# Fitting a minibinder to the loops of BioD

A proline in a surface loop, ringed by aromatic side chains from the binder, marks this site on the ATP-dependent dethiobiotin synthetase BioD of Rhodopseudomonas palustris. Every structure and binding effect described here is computed rather than measured.

Target sequence: MTPRIVVTGTDTDIGKTVFSAGLAGFLQASYWKPVQAGLDGGTDSSRVAALSGLPPQRILPERFRLNTPASPHLAAQIDGVRIELDALDVPQIAGSLVIEGAGGLMVPLNSDTLYIDVFARWNLPVVLCARTALGTINHALLSVEALRRRGIPICGIAFIGDDHRDSEDIICAIGQVRRLGRLPRLDPLDRHTLQAAFKTSFNREDFTS

Starting minibinder, 77 residues: RRYTEEELEDAEEERRFNLKNAKKFMKFYGMSVEEYIEYMKEYYEDYFAELKDEEDDDDEDALEDFEAFIRELRKLQ

Predicted complex (target, then binder):
């Protein structure tokens, strides 16, 4: 009953942080974004603090706070640091944990390491976030293959956006992966509407083993 | 304010839980208490900025809880 779940996406800018906030609140979890690239205009952790309904004590510090909004390897290089694979090992905290990765799987951390290598080292269940648009079928299926090739457990796919049930179903059927639900576009977007959307769109038992 | 004994016990349990996890995180990564507090203050400002659109006493209780948490963290130095 204390799941530890990695949230990642098929691409950048798909709503993964809003989903992570909702999930962390839904599970009453701690939240951790290990690597933040780009600090101007707020961080993903700040956004989760605002949207999750969790007290700020549940938001764990980033391991790397990088100044440049670029791919992590480049942002790290500009800041004069190197992100080593074992620098991101999961802290032994109690309770449920939601870990937000990057906007994709094949995201370089340095010249030798992709973020998916970190996911493989963690060996924690992954929620793959995907948009509902048609182009997403290709990206979602490629992402599923990349995860499976590395033996990474897949909790399921969470869709973000408008209803495109045919695309959602074909991804999950061909990918042989669980459909966790769909987070719709919310207006307004705040902690109350997000909490309500999770209650109607997702089943808590799908995230617990 | 009408808090039952169960509600007071739940609040104390939550406080101990969060403090325990903060200690584990700091030990795991060799982070100083002041570094941890600096991160918490940033999240705190965003957290209460989002709550300002709500009219209730929960903001005052949350601020008090945060300040108590910070005091407990400083005792670890």
């Amino acid at each position: 009953m204390t799941p530890r779940i990695v949230v990642t996406g098929t691409d950048t800018d798909i709503g993964k942080t809003v989903f992570s906030a909702g999930l962390a609140g839904f599970l009453q979890a701690s939240y951790w974004k290990p690597v933040q690239a780009g600090l101007d205009g707020g961080t993903d952790s700040s956004r989760v603090a605002a949207l999750s309904g969790l007290p700020p004590q549940r938001i764990l510090p980033e391991r790397f706070r990088l100044n440049t909004p670029a791919s992590p390897h480049l942002a790290a290089q500009i800041d004069g640091v190197r992100i080593e694979l074992d620098a991101l090992d999961v802290p032994q905290i109690a309770g449920s944990l939601v870990i937000e990765g990057a906007g994709g799987l094949m995201v370089p951390l340095n010249s030798d390491t992709l973020y998916i290598d970190v996911f493989a080292r963690w060996n924690l269940p992954v929620v793959l976030c995907a948009r509902t648009a048609l182009g997403t079928i290709n990206h979602a299926l490629l992402s599923v293959e990349a995860l499976r090739r590395r033996g990474i457990p897949i909790c399921g796919i969470a869709f973000i956006g408008d209803d495109h049930r045919d695309s959602e179903d074909i991804i999950c059927a061909i990918g042989q992966v669980r459909r966790l639900g769909r987070l719709p576009r919310l207006d307004p977007l705040d902690r109350h509407t997000l909490q309500a959307a999770f209650k109607t769109s997702f089943n808590r038992e799908d995230f617990t083993s | 304010r009408r808090y039952t004994e169960e509600e007071l016990e739940d609040a104390e349990e939550e406080r101990r839980f969060n403090l325990k996890n903060a200690k584990k995180f700091m030990k795991f990564y060799g982070m100083s208490v002041e570094e941890y507090i600096e991160y918490m203050k940033e999240y705190y400002e965003d957290y209460f900025a989002e709550l300002k659109d709500e009219e209730d006493d929960d903001d005052e209780d949350a601020l008090e809880d945060f300040e108590a948490f910070i005091r407990e963290l400083r005792k670890l130095q």

That proline is the target's P61, and the binder's F25, Y36 and Y39 gather around it. Binder helix 1 follows the target's D89–G95 loop, helix 2 passes target S46, P56 and R191, and helix 3 meets target Q57. Each variant is built on the best design so far and compared with it.

## Around the target's P61 and P56

The predicted effect of F25Y with M40R on affinity is slightly detrimental. Binder Y25 gains a hydrogen bond to the target's P61 backbone but loses contact with target W32. In helix 2, R40 trades methionine's packing on target P56 for hydrogen bonds to the P56 and I59 backbone. New hydrogen bonds do not guarantee a gain, and the starting design stays.

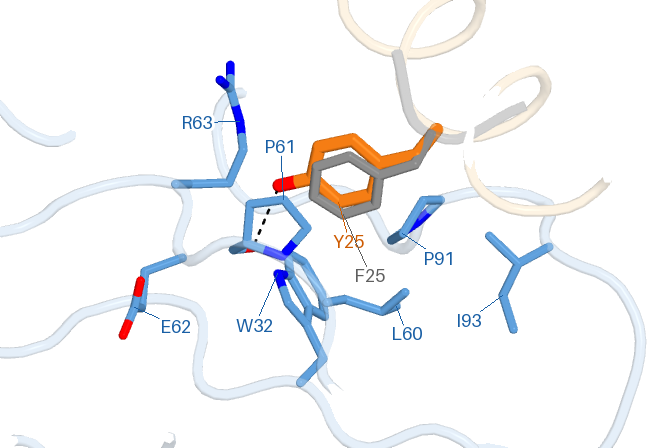
F25Y, with the old side chain gray, the new one orange, and target residues including W32, P61 and P91 blue. Throughout, dashed lines are the polar contacts of just the one model drawn; the text follows the consensus of the predictions, so the two can differ.

The modelled grip of the F28P, F69Y variant loosens. Binder F28 lies against target D89, V90 and P91, whereas proline only grazes target R63. Binder Y69 still meets target Q57. The pose shifts, and binder E14 loses its salt bridge to target R58. Proline, lacking a backbone NH, may distort helix 1.

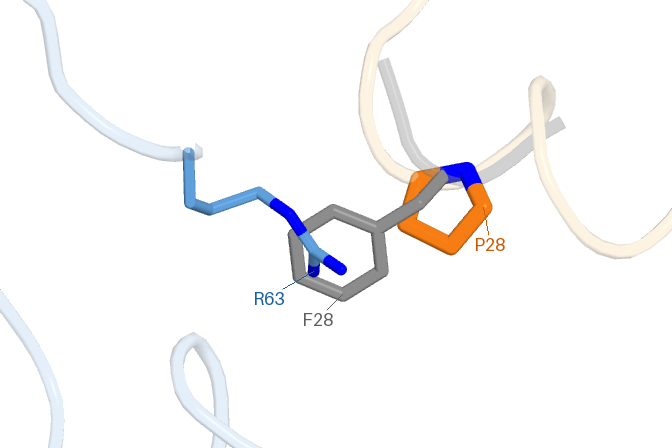
F28P near target R63, with the old binder laid onto the new pose.

F25Y with F69Y is predicted to be a slight improvement. Binder Y25 keeps its ring against target L60, P61 and P91 and adds the hydrogen bond to the P61 backbone, while Y69 rests on target Q57 as phenylalanine does. Tyrosine can add polar bonding without sacrificing a ring, though neither substitution can be credited alone. Both are carried forward.

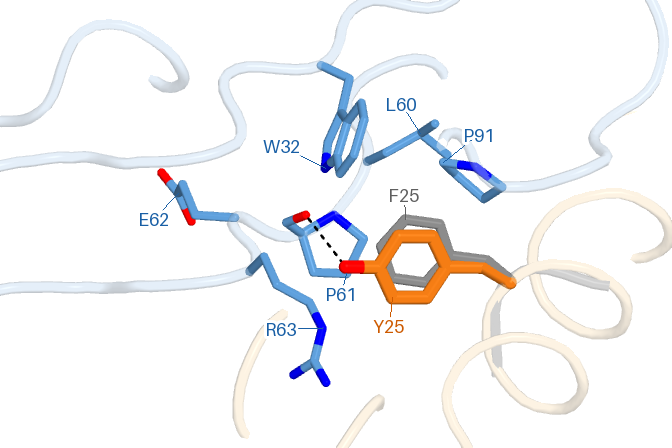
F25Y among target W32, L60, P61 and P91.

F17E with Y43W hurts computed binding. In helix 1, F17 covers target R58, A94 and G95, while glutamate offers just a salt bridge to R58. In helix 2, W43 still packs around target S45, P56 and I59 but lacks tyrosine's hydrogen bond to the P56 backbone. Either loss could explain the result.

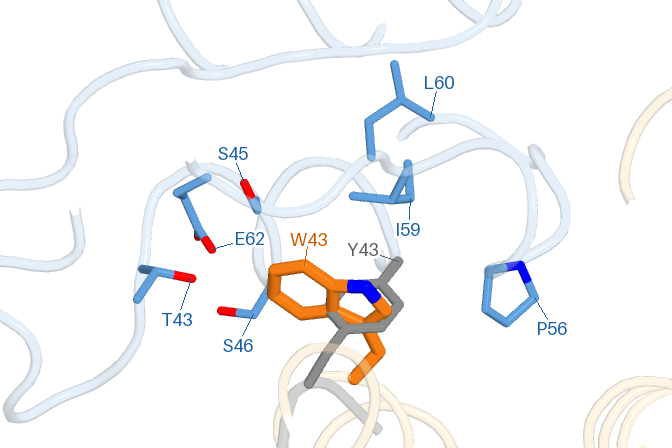
Y43W beside target S45, S46, P56 and I59.

## Helix 2 along the target's S46–P56 stretch

The D46H substitution enhances predicted affinity and is kept. Aspartate only brushes target T43 and S46, whereas histidine settles against S46. A largely neutral side chain may be easier to strip of water here than a carboxylate. Contacts also shift elsewhere, with binder N18 regaining a hydrogen bond to target R58.

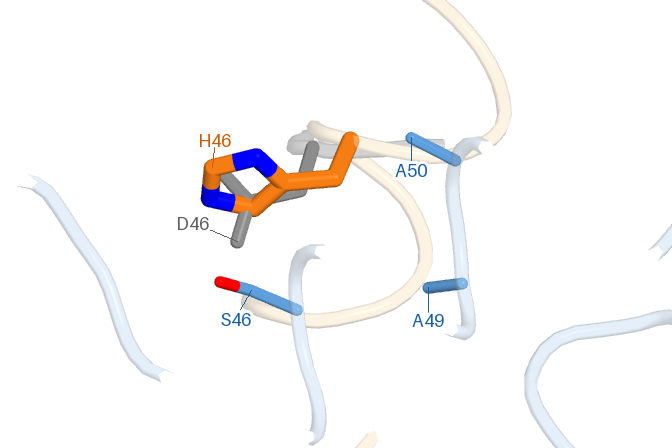
D46H near target S46, A49 and A50, with the old binder laid onto the new pose.

Little effect on affinity is expected from Y47W. Both rings lie on target P55 and P56, and the binder's backbone hydrogen bond to target R191 persists. Tryptophan adds a hydrogen bond to the target's L54 backbone but gives up packing on L54 and R191, perhaps an even trade. Tyrosine stays.

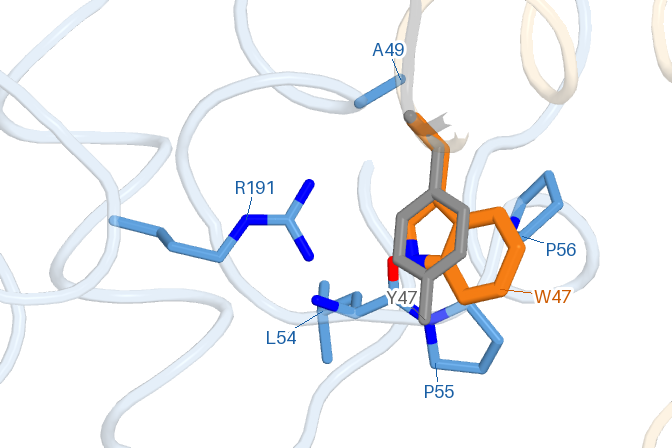
Y47W beside target L54, P55, P56 and R191.

## The target's P91 loop

In the model, the grip of the F28V variant neither tightens nor loosens appreciably. Valine makes no lasting contact with the target, so phenylalanine's packing on target D89, V90 and P91 appears to contribute little. The substitution is not kept.

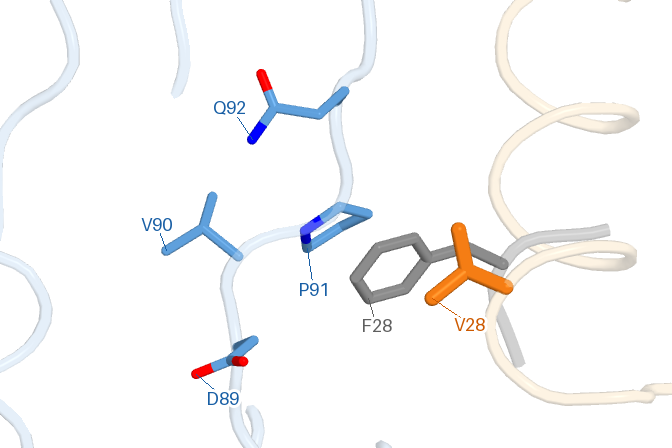
F28V opposite target D89, V90, P91 and Q92.

F28Q with M40R is a predicted setback. Binder Q28 hydrogen-bonds to the backbone of target V90 and Q92. R40 replaces a loosely contacting methionine and bonds to the backbone of target P56, Q57 and I59, while binder N18 loses its bond to target R58. Partly burying arginine's charge may cost more than its bonds repay.

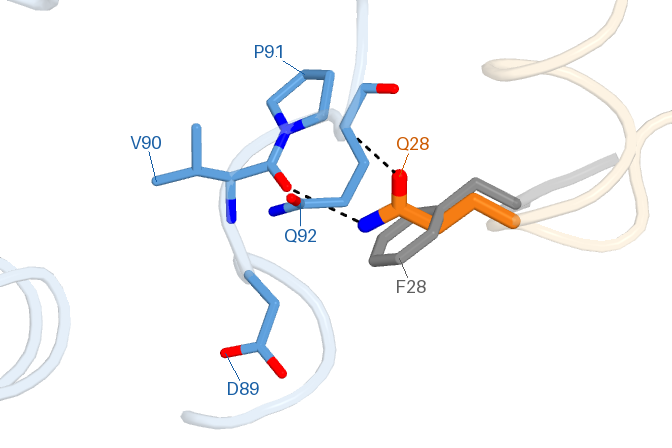
F28Q beside target D89, V90, P91 and Q92.

F28Q with Y39Q neither clearly helps nor hurts computed binding. Binder Q28 makes the same backbone bonds. Q39, in helix 2, stays on target P61 and exchanges packing on target R65 for a hydrogen bond. Helix 1 loses some contact with target I93 and A94, which may offset any gain. The pair is set aside.

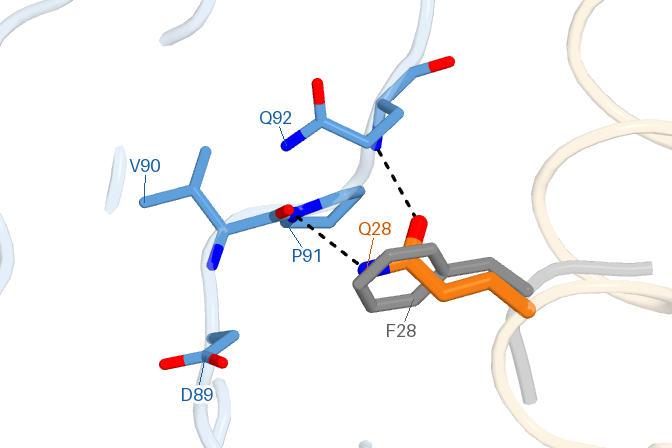
F28Q with target residues D89 through Q92.

The F28Q and E50A substitutions slightly enhance predicted affinity, and both are carried forward. Binder Q28 again bonds to the loop backbone. In helix 2, alanine keeps glutamate's contact with the target's own A50, and elsewhere binder D56 gains a salt bridge to target R191. A small nonpolar group plausibly suits the target's methyl better than a charge does, but neither substitution is tested alone.

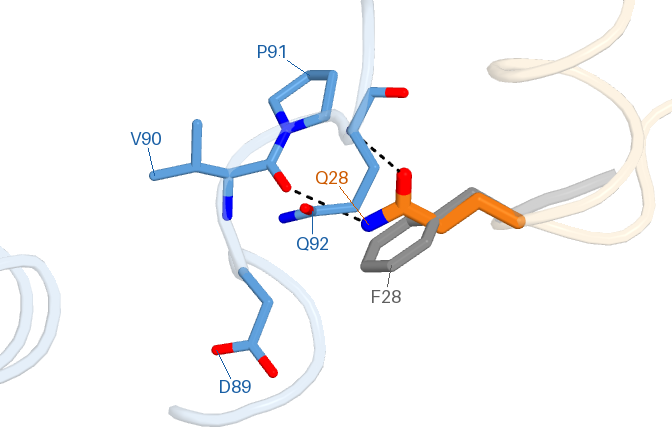
F28Q facing target D89, V90, P91 and Q92.

## Helix 1 beside the target's Q92–A94

K24E with M31I is expected to have little effect on affinity. Binder K24 rests on target I93, while glutamate only skims Q92 and I93. In the binder's loop, isoleucine loses methionine's contact with target P61. Both original contacts seem dispensable, and the best design so far is unchanged.

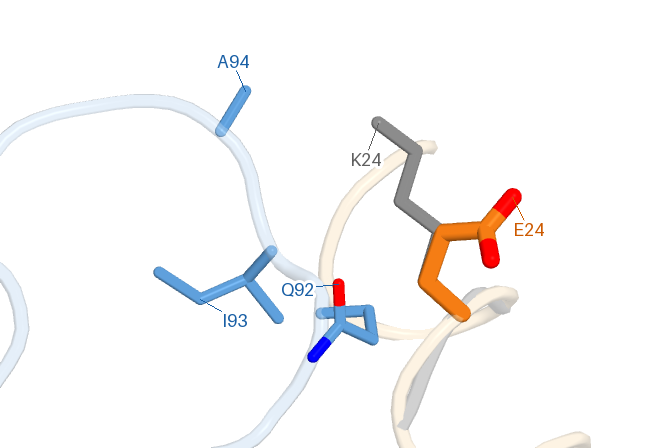
K24E near target Q92, I93 and A94.

The predicted grip of the N21Y, Y25P variant loosens drastically. Beforehand, binder N21 bonds to the target's A94 backbone and Y25 spans target L60, P61 and P91. Afterwards the binder cannot be placed reliably, so there are no new contacts to interpret. Proline removes a central ring and may break helix 1, while tyrosine at position 21 may crowd the target's loop.

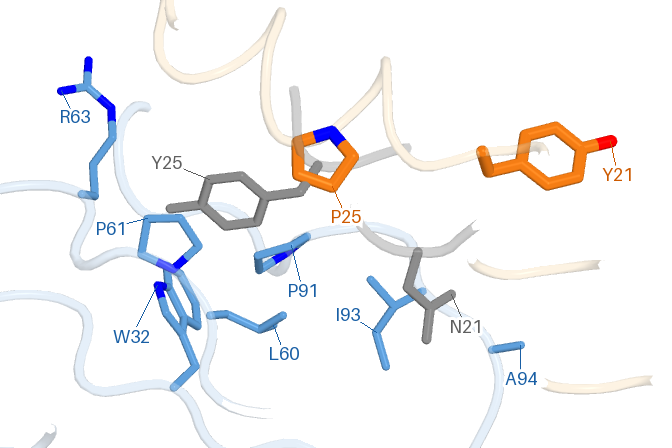
Y25P and N21Y with target L60, P61, P91, I93 and A94.

N18T with Q28M is likely a wash for predicted binding, and is not kept. Binder T18 retains contact with target Q57 and adds R58. M28 swaps glutamine's backbone bonds for packing on target D89, V90 and P91, suggesting that this position accepts either chemistry.

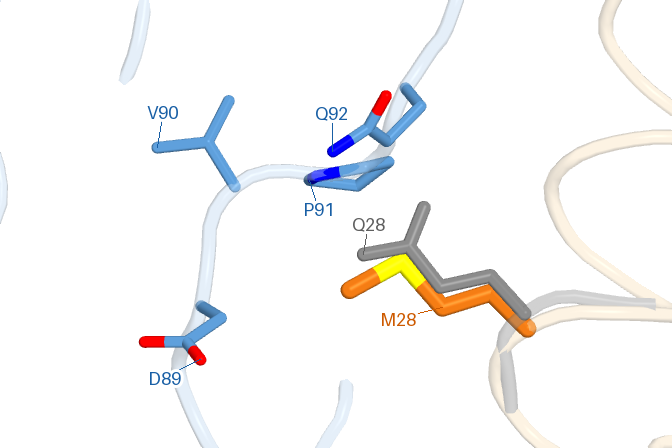
Q28M beside target D89, V90, P91 and Q92.

## Across the site, from the target's Q92 to S46

K24E with H46A slightly helps computed binding, and both are carried forward. Binder position 24 moves its contact from target I93 to Q92, and binder N18 gains a hydrogen bond to target Q57. Alanine touches target S46 as histidine does, so the earlier benefit at binder position 46 may owe more to removing aspartate than to adding a ring.

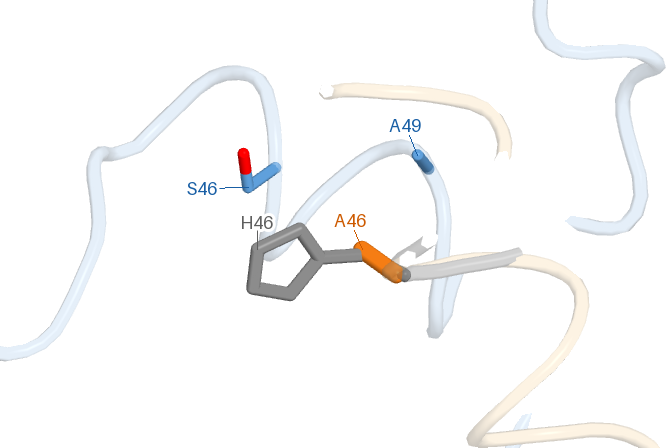
H46A beside target S46 and A49.

The Y39Q and M40R substitutions reduce predicted affinity. Binder Q39 keeps tyrosine's partners, target P61 and R65. R40 again turns methionine's light touch into bonds with the target's P56, Q57 and I59 backbone, while binder N18 loses its bond to Q57. Arginine is the suspect because every variant carrying it fares worse, although it never appears alone.

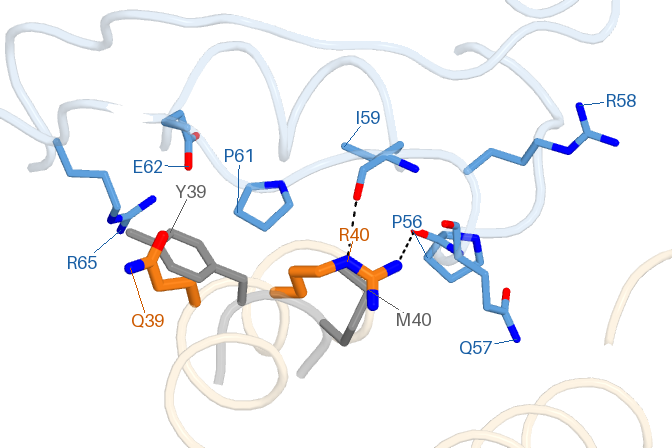
M40R and Y39Q among target P56, Q57, I59, P61 and R65.

## The whole interface

The best design overall carries K24E, F25Y, F28Q, D46A, E50A and F69Y relative to the start, and is predicted to bind far better.

Its sequence: RRYTEEELEDAEEERRFNLKNAKEYMKQYGMSVEEYIEYMKEYYEAYFAALKDEEDDDDEDALEDFEAYIRELRKLQ

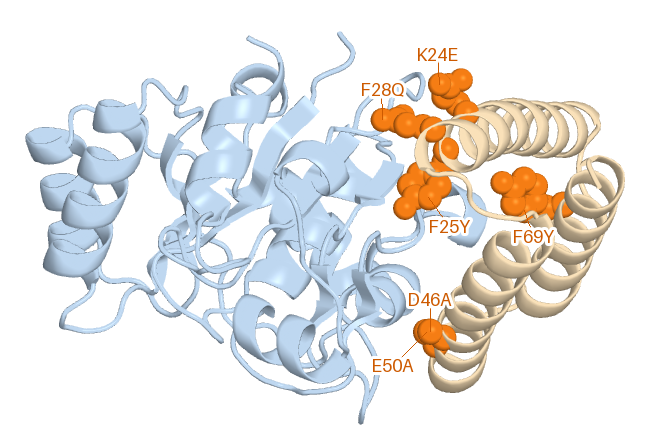
The final complex, with the target pale blue, the binder pale orange, and side chains that differ from the start as orange spheres.

The predictions favor aromatic rings against the target's prolines: binder Y25, Y36 and Y39 on P61, Y25 and Y29 on P91, and Y44 and Y47 on P56. Binder F17 covers target R58, A94 and G95, and binder Y43 lies on target S45 and I59. Around these rings, binder N21, Y25 and Y29 bond to the target's loop backbone, while binder E14, E42 and E54 pair with target R58, R65 and R191, respectively. Several of these positions are never varied, so their roles rest on modelled contacts alone.

At binder positions 46 and 50, the favored designs carry uncharged side chains instead of acids, and alanine suffices. Position 28 tolerates polar and nonpolar residues, and position 47 accepts tyrosine or tryptophan. On the evidence of paired substitutions, the predictions argue against proline within helix 1, arginine at position 40, and combining glutamate at 17 with tryptophan at 43.